Tuning a nanobody against a Psychrosphaera DUF4019 domain

The starting design is a nanobody modelled against the strands of a DUF4019 domain-containing protein from Psychrosphaera, with its CDR3 reaching toward the neighbouring helices. These effects are all computed: the structures are predictions, and a model's assessment of the interface, not an experiment, decides each outcome.

Target: MRTFLYIVALFTALVVNAKQVKAPEASMHWLSIIDNGDYAESWQLADKIFQSQLTIGKWEVALNNARAPLGDVKSRVALGEKAFTSLPGVEDGEYVVLQFKTDFEFKKDAIETLTLTKTDGQWRAIGYFIK

Starting nanobody: QVQLQESGGGLVQPGGSLRLSCTASESLGSILIVGWYRQISGKERELVARIIIILNRTDYSDSVKGRFTITRDNTKNTVYLQMNSLKRGDTAVYYCNADRLRFFPFEDIWGQGTQVTVSS

The predicted pose of the binder on its target:
């Protein structure tokens, strides 16, 4: 009974102490999933707006075509972010566009652009591309 | 649909100057990156210069650094490439490219290209 109470208290303390992840941290987490080749998981964690516009299969093909020729990430440096309350084609809300200068094994000085929206206190991806 | 219109290409002698213009059909405020690329005959298209609009940062390829300058005029929805001290190796078709501020699809926007020829 005491051991169960400690487990429950630890579990509830972890839930209560869970931080709201800020946009830069959420972006790095989501990008790490892609870097590991977990493309289906990246779609599952994306916002419902993203999922409604692009099937999981189309996303996996797009990511493989975009990332496979580049090889592994060698470095990623945040360039900055900008907050928006509106974007074309979506409801007004909370959005952040983040950009990174990224060196891949086979491409240097790429720009990764990630757009996040905040839903129920969580930043989720709604767009990603590499230039 | 956003459209890009390039202008300002032409024939110029070595050491000369040209200014390329890329005009967008809508506000630059919805555009994340504008880049100038070039395709030298027989080669793949390569980055020349870019401006990261939302961060107001510029990048140049090593081959043009110090000779080319990218700038913008938001009131005209136009990005310029000032090309000074032109060399025969700068002969190429120059393309304007833009990436949109939108959540998707994954698309970018290319102009039709403008020829720059550096020749005596």
């Amino acid at each position: 009974m005491r051991t169960f109470l400690y487990i429950v208290a630890l579990f509830t303390a972890l839930v209560v102490n869970a931080k709201q992840v800020k946009a830069p941290e959420a972006s790095m987490h989501w990008l790490s999933i892609i870097d590991n080749g977990d493309y289906a998981e990246s779609w599952q964690l994306a916002d419902k707006i993203f999922q409604s516009q692009l099937t999981i299969g189309k996303w996996e093909v797009a990511l493989n075509n975009a990332r496979a020729p580049l090889g592994d990430v060698k470095s990623r440096v945040a360039l900055g972010e900008k907050a928006f309350t509106s974007l074309p084609g979506v409801e007004d809300g909370e959005y952040v566009v983040l950009q990174f200068k990224t060196d891949f094994e086979f491409k240097k000085d790429a720009i990764e652009t990630l757009t996040l929206t905040k839903t129920d206190g969580q930043w989720r991806a709604i767009g990603y591309f590499i230039k | 649909q956003v459209q890009l219109q390039e202008s300002g290409g032409g024939l110029v002698q070595p050491g000369g100057s040209l200014r390329l213009s890329c005009t967008a059909s809508e506000s630059l405020g919805s555009i994340l990156i504008v880049g100038w690329y070039r395709q030298i005959s027989g080669k793949e298209r390569e980055l020349v210069a870019r401006i990261i609009i939302i961060l107001n940062r510029t990048d140049y390829s090593d081959s043009v650094k110090g000779r080319f300058t990218i700038t913008r005029d938001n009131t005209k929805n136009t990005v310029y490439l000032q090309m000074n001290s032109l060399k025969r190796g700068d002969t190429a078709v120059y393309y304007c490219n833009a990436d949109r501020l939108r959540f998707f699809p994954f698309e970018d926007i290319w102009g039709q290209g403008t020829q720059v020829t550096v020749s005596s």

Numbering is sequential along each chain, not an antibody scheme. CDR1 lies on target Ile111, Thr113 and Phe129, while CDR2 covers the strands around target Leu79, Lys82 and Gln99. In CDR3, Phe103, Phe104 and Phe106 make hydrophobic contacts, and Asn97, Asp99 and Asp108 gather around target Lys131. Swaps always refer to the nanobody, and each trial is compared with the parent sequence, meaning the best design so far.

The first trial combines Gly29Ser in CDR1 with Leu55Gly in CDR2 and gives a better predicted binder. Position 29 has no stable contact either way. Leu55 rested on target Leu79 and Gly80, whereas glycine only grazes Leu79, and the neighbouring Ile54 spreads onto target Gly80 and Glu81. Removing the side chain may let the loop settle closer, though this trial cannot separate the swaps. Both join the parent sequence.

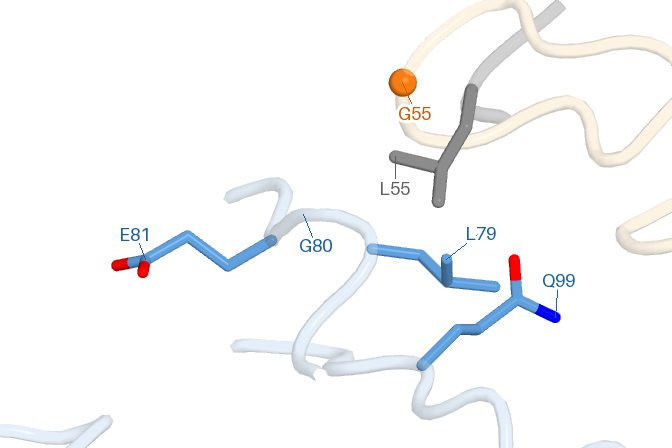
Leu55Gly near target Leu79, Gly80, Glu81 and Gln99, with the old side chain gray, the new one orange and target residues blue. Throughout, dashed lines are the polar contacts of just the one model drawn; the description keeps to bonds found in a majority of the models.

With Asn97Tyr and Asp108Tyr in CDR3, the nanobody is a far poorer predicted binder. Asn97 hydrogen-bonded to target Lys131 and Asp108 formed a salt bridge with it, and the variant cannot be placed reliably. Two bulky, neutral rings probably suit that lysine less than compact polar partners do.

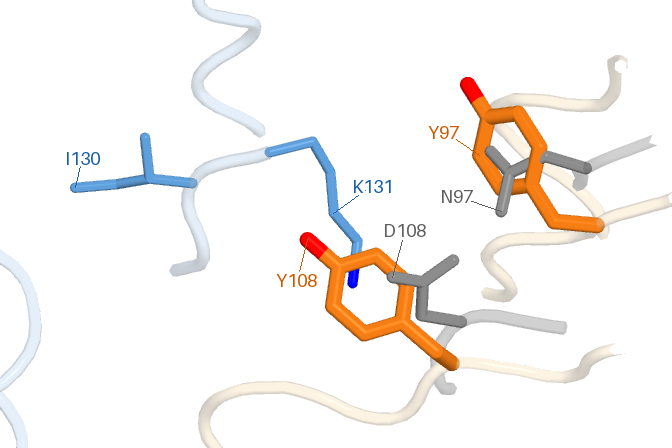
Asp108Tyr and Asn97Tyr beside target Ile130 and Lys131.

Leu32Gln, Ile53Pro and Asp108Ser together make a much poorer predicted binder. The nanobody shifts, position 32 loses its packing on target Val97, and position 53 its faint contact with target Gln99. Ser108 still hydrogen-bonds to target Lys131 but offers no charge. Lost packing, a stiffened CDR2 or the missing salt bridge could each contribute.

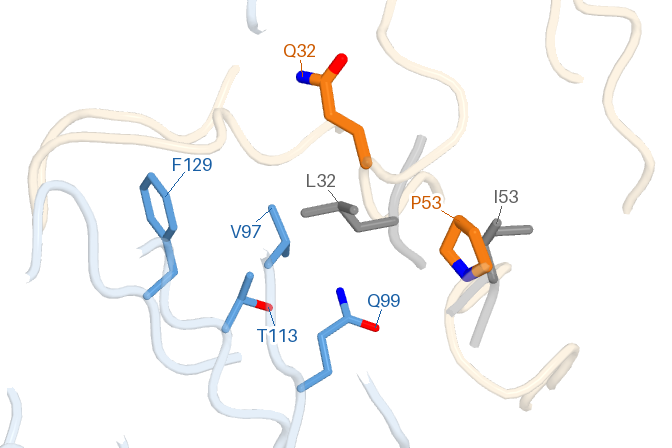
Leu32Gln and Ile53Pro with target Val97, Gln99, Thr113 and Phe129.

Next come Ile54Trp, Phe106Tyr and Asp108Gln, and the result is a far poorer predicted binder. No dependable complex emerges. Ile54 had nestled among target Gly80, Glu81, Lys82, Val97 and Gln99, where tryptophan may be too large. But the trial also adds a hydroxyl to the ring lying on target Gly127 through Phe129 and removes a charge facing target Lys131, so the cause stays open.

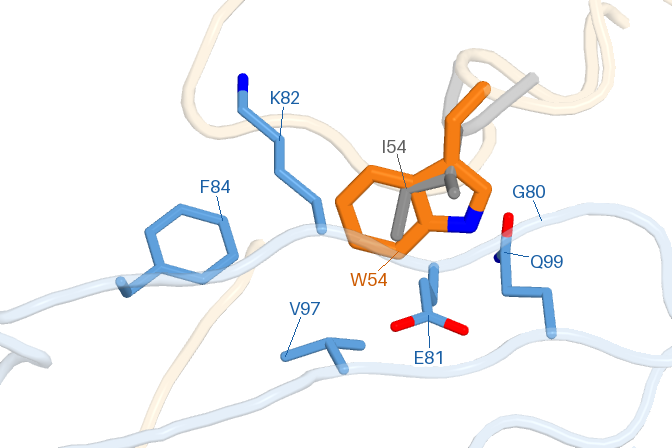
Ile54Trp among target Gly80, Glu81, Lys82, Phe84, Val97 and Gln99.

The variant carrying Leu32Trp, Arg50Tyr and Asn97Gln is a much poorer predicted binder. Its placement is uncertain, so only the old contacts can be read: Leu32 on target Val97, Arg50 on target Ile111 and the Asp109 backbone, and Asn97 on target Lys131. Extra bulk or altered hydrogen-bond geometry could be responsible.

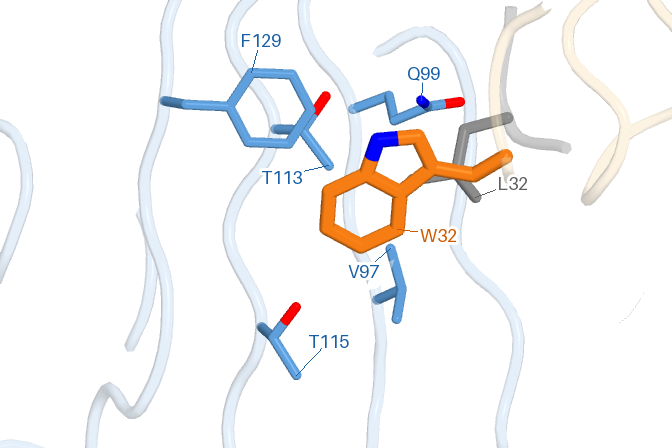
Leu32Trp near target Val97, Gln99, Thr113, Thr115 and Phe129.

Leu32Ile alone yields a better predicted binder. This CDR1 residue trades target Val97 for Thr113 and Phe129, and its backbone hydrogen-bonds to target Gln99. Gly55 gains a backbone hydrogen bond to the same glutamine, and Ile54 reaches target Phe84. Isoleucine branches closer to the backbone than leucine, which may seat the loops more snugly without adding bulk. Ile32 enters the parent sequence.

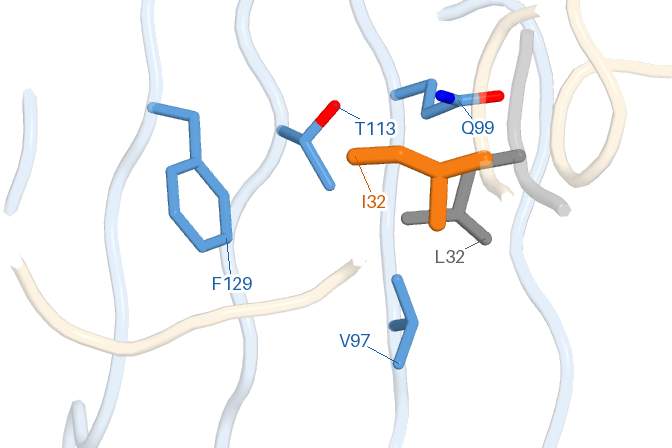
Leu32Ile with target Val97, Gln99, Thr113 and Phe129.

Pairing Gly55Asp with Phe104Trp produces a far poorer predicted binder. Trp104 packs against target Leu54 and Trp59, which phenylalanine only brushed. Asp55, however, merely grazes target Leu79, and the backbone bonds from positions 32 and 55 to target Gln99 disappear. That loss plausibly outweighs the added packing, although neither swap is isolated.

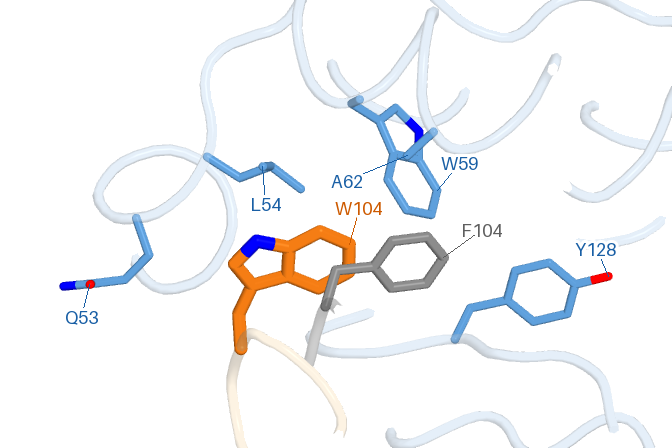
Phe104Trp near target Gln53, Leu54, Trp59, Ala62 and Tyr128.

A trial of Ile54Ser, Leu101Arg and Phe103Ile gives a much poorer predicted binder. The model finds no convincing arrangement. Ile54 covered the patch around target Phe84 and Val97, Leu101 touched target Leu87 and Val97, and Phe103 met target Gln53, Val90 and Ile126. Putting polar or charged groups on the first two patches likely sacrifices useful hydrophobic packing.

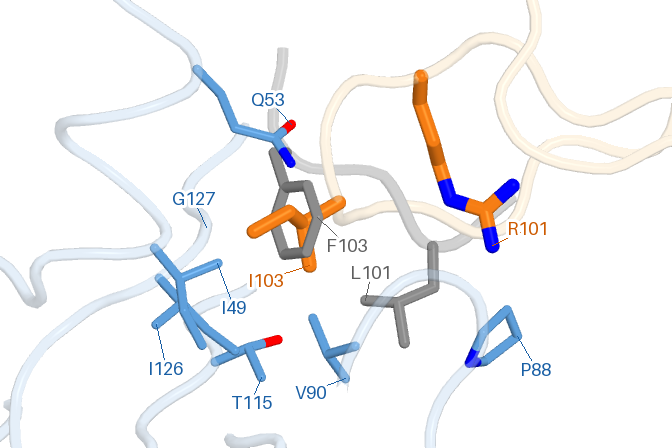
Phe103Ile and Leu101Arg near target Ile49, Gln53, Pro88, Val90 and Ile126.

Arg102Gly with Phe104Asn leaves an about equally good predicted binder. Neither new residue holds a lasting contact, but Arg102 had none and Phe104 only skimmed target Leu54, Trp59 and Tyr128. These CDR3 side chains seem to contribute little here, and the parent sequence stays.

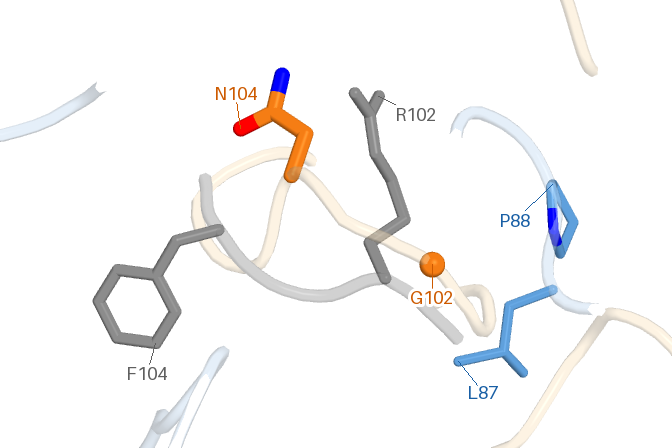
Phe104Asn and Arg102Gly near target Leu87 and Pro88, with the old binder overlaid on the new pose.

The reversal Gly55Leu makes a poorer predicted binder. Leucine packs on target Leu79, Gly80, Glu81 and Gln99, yet the backbone bonds from positions 32 and 55 to that glutamine vanish, as they did in the Asp55 variant. This single swap suggests that leaving room at 55 is worth more than filling it.

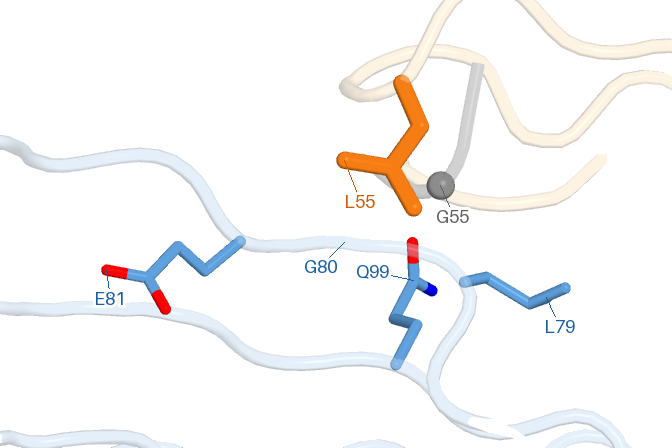
Gly55Leu against target Leu79, Gly80, Glu81 and Gln99.

Combining Ile54His and Asp59Gln in CDR2 results in a far poorer predicted binder. His54 hydrogen-bonds to the target Val97 backbone, but loses target Phe84 and the backbone bond to Gln99, as Gly55 loses its own. Gln59 gives up a salt bridge with target Lys101 for contacts with target Ile111 and the Asp109 backbone. The new hydrogen bonds apparently do not repay those losses.

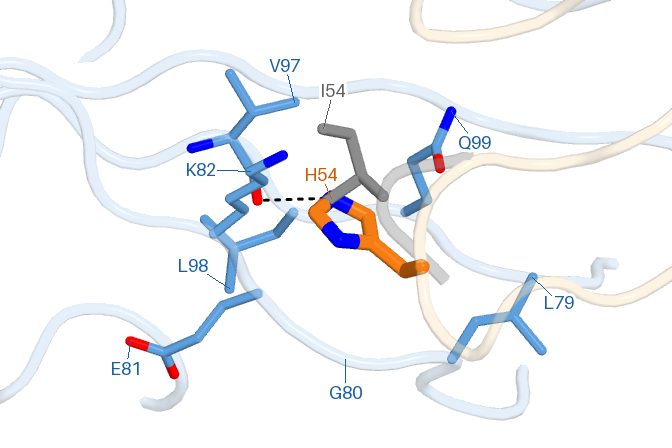
Ile54His beside target Gly80, Glu81, Lys82, Val97 and Gln99.

On its own, Arg50Glu creates a far poorer predicted binder. Arg50 sits near the like charge of target Lys101, so an acid might seem attractive, but no trustworthy complex forms. Arginine also hydrogen-bonds to the target Asp109 backbone and lies along Ile111. Glutamate is shorter, cannot donate that bond and may be repelled by the aspartate.

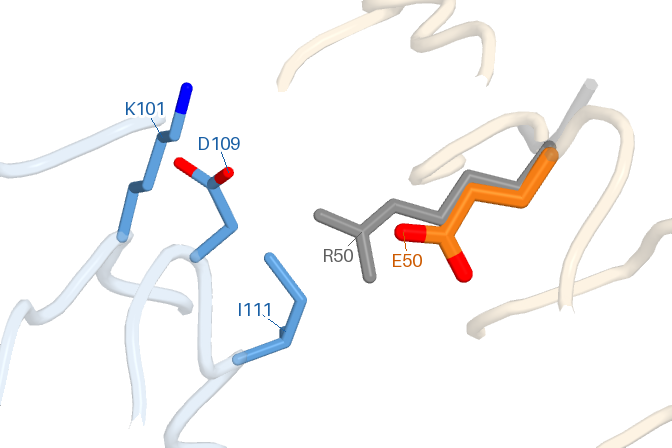
Arg50Glu near target Lys101, Asp109 and Ile111.

The Ile33Val variant is a much poorer predicted binder. Ile33 in CDR1 packed against target Ile111 and Lys131, while valine only lightly touches target Gln99 and Ile111. Being one carbon shorter, it seems unable to fill the space.

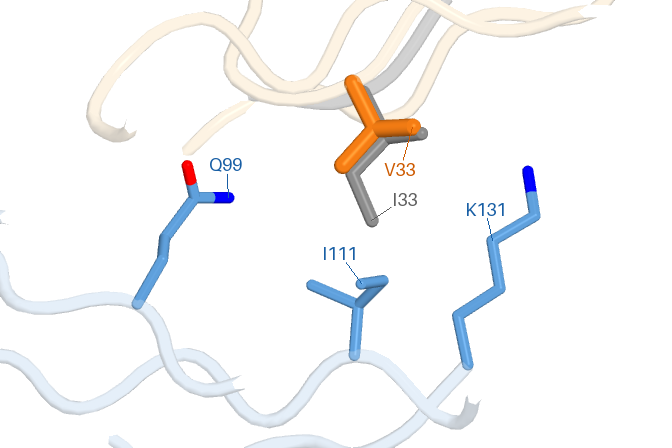
Ile33Val with target Gln99, Ile111 and Lys131.

Changing the CDR3 tip with Phe103Val, Phe104Pro and Pro105Phe gives a better predicted binder. Val103 leaves target Gln53, keeps Val90 and Ile126, and forms a backbone-to-backbone hydrogen bond with target Pro88. Pro104 packs on target Phe50 and Leu54 and makes another such bond with target Tyr128. Phe105 rests on target Leu54 and Trp59, whereas the old proline had no consistent contact. Moving the proline probably reshapes the loop to fit, and all three swaps pass into the parent sequence as a set.

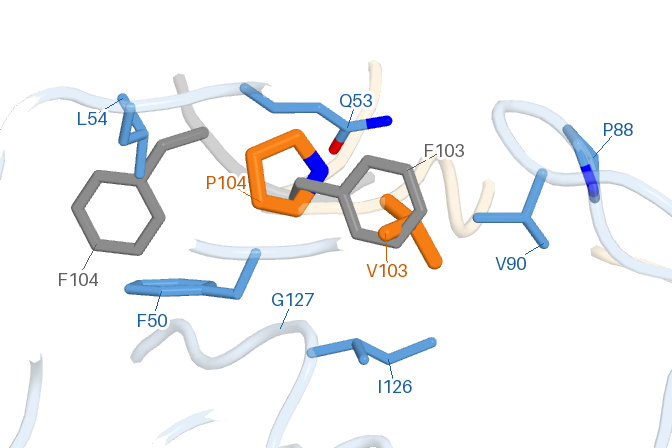
Phe103Val and Phe104Pro near target Phe50, Leu54, Pro88, Val90 and Ile126.

Val103Phe is neither a better nor a poorer predicted binder to any clear degree. The ring adds target Ile49, Phe50, Gln53 and Gly89 and keeps the Pro88 bond, while neighbouring binder residues lose packing on target Leu87, Pro88 and Phe50. The preceding gain therefore seems to rest on positions 104 and 105. The parent sequence keeps valine.

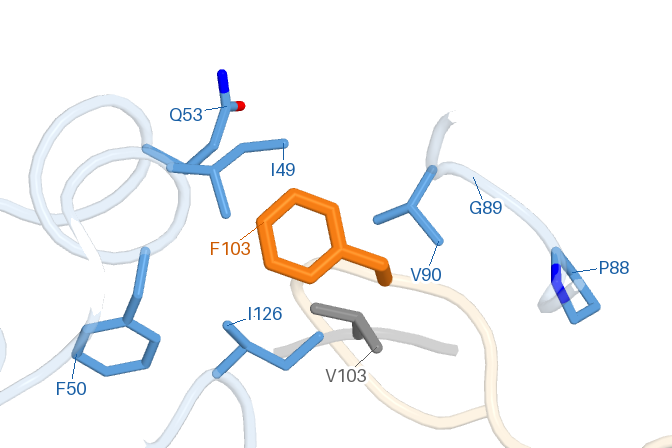
Val103Phe among target Ile49, Phe50, Gln53, Pro88, Val90 and Ile126.

The best design overall carries Gly29Ser, Leu32Ile, Leu55Gly, Phe103Val, Phe104Pro and Pro105Phe. It is a far better predicted binder than the start, with a confidently modelled interface.

Final nanobody: QVQLQESGGGLVQPGGSLRLSCTASESLSSIIIVGWYRQISGKERELVARIIIIGNRTDYSDSVKGRFTITRDNTKNTVYLQMNSLKRGDTAVYYCNADRLRVPFFEDIWGQGTQVTVSS

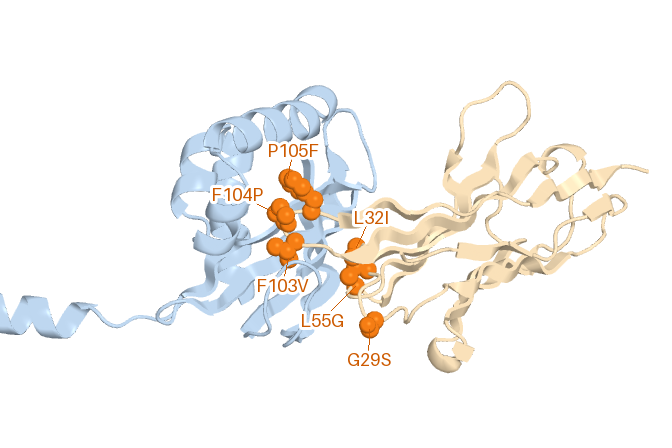
The final complex, with the target pale blue, the binder pale orange and side chains that differ from the start as orange spheres.

On this target's strands, the predictions favor isoleucine at binder positions 32 and 33, against target Phe129 and Ile111, and glycine at 55, letting the backbone engage target Gln99. They also favor the long hydrogen-bond donor Arg50 toward the target Asp109 backbone. Toward the helices, they favor Pro104 and Phe105 on target Phe50, Leu54 and Trp59, with either valine or phenylalanine at 103.

Hydrophobic Ile54 and Leu101 near target Val97, and the polar Asn97 and acidic Asp108 around target Lys131, look worth keeping, though they were changed only in combinations. Asp99 also pairs with that lysine but is untested. The predictions argue against shortening Ile33, making position 50 acidic, or adding side-chain contacts at the expense of the backbone bonds to target Gln99.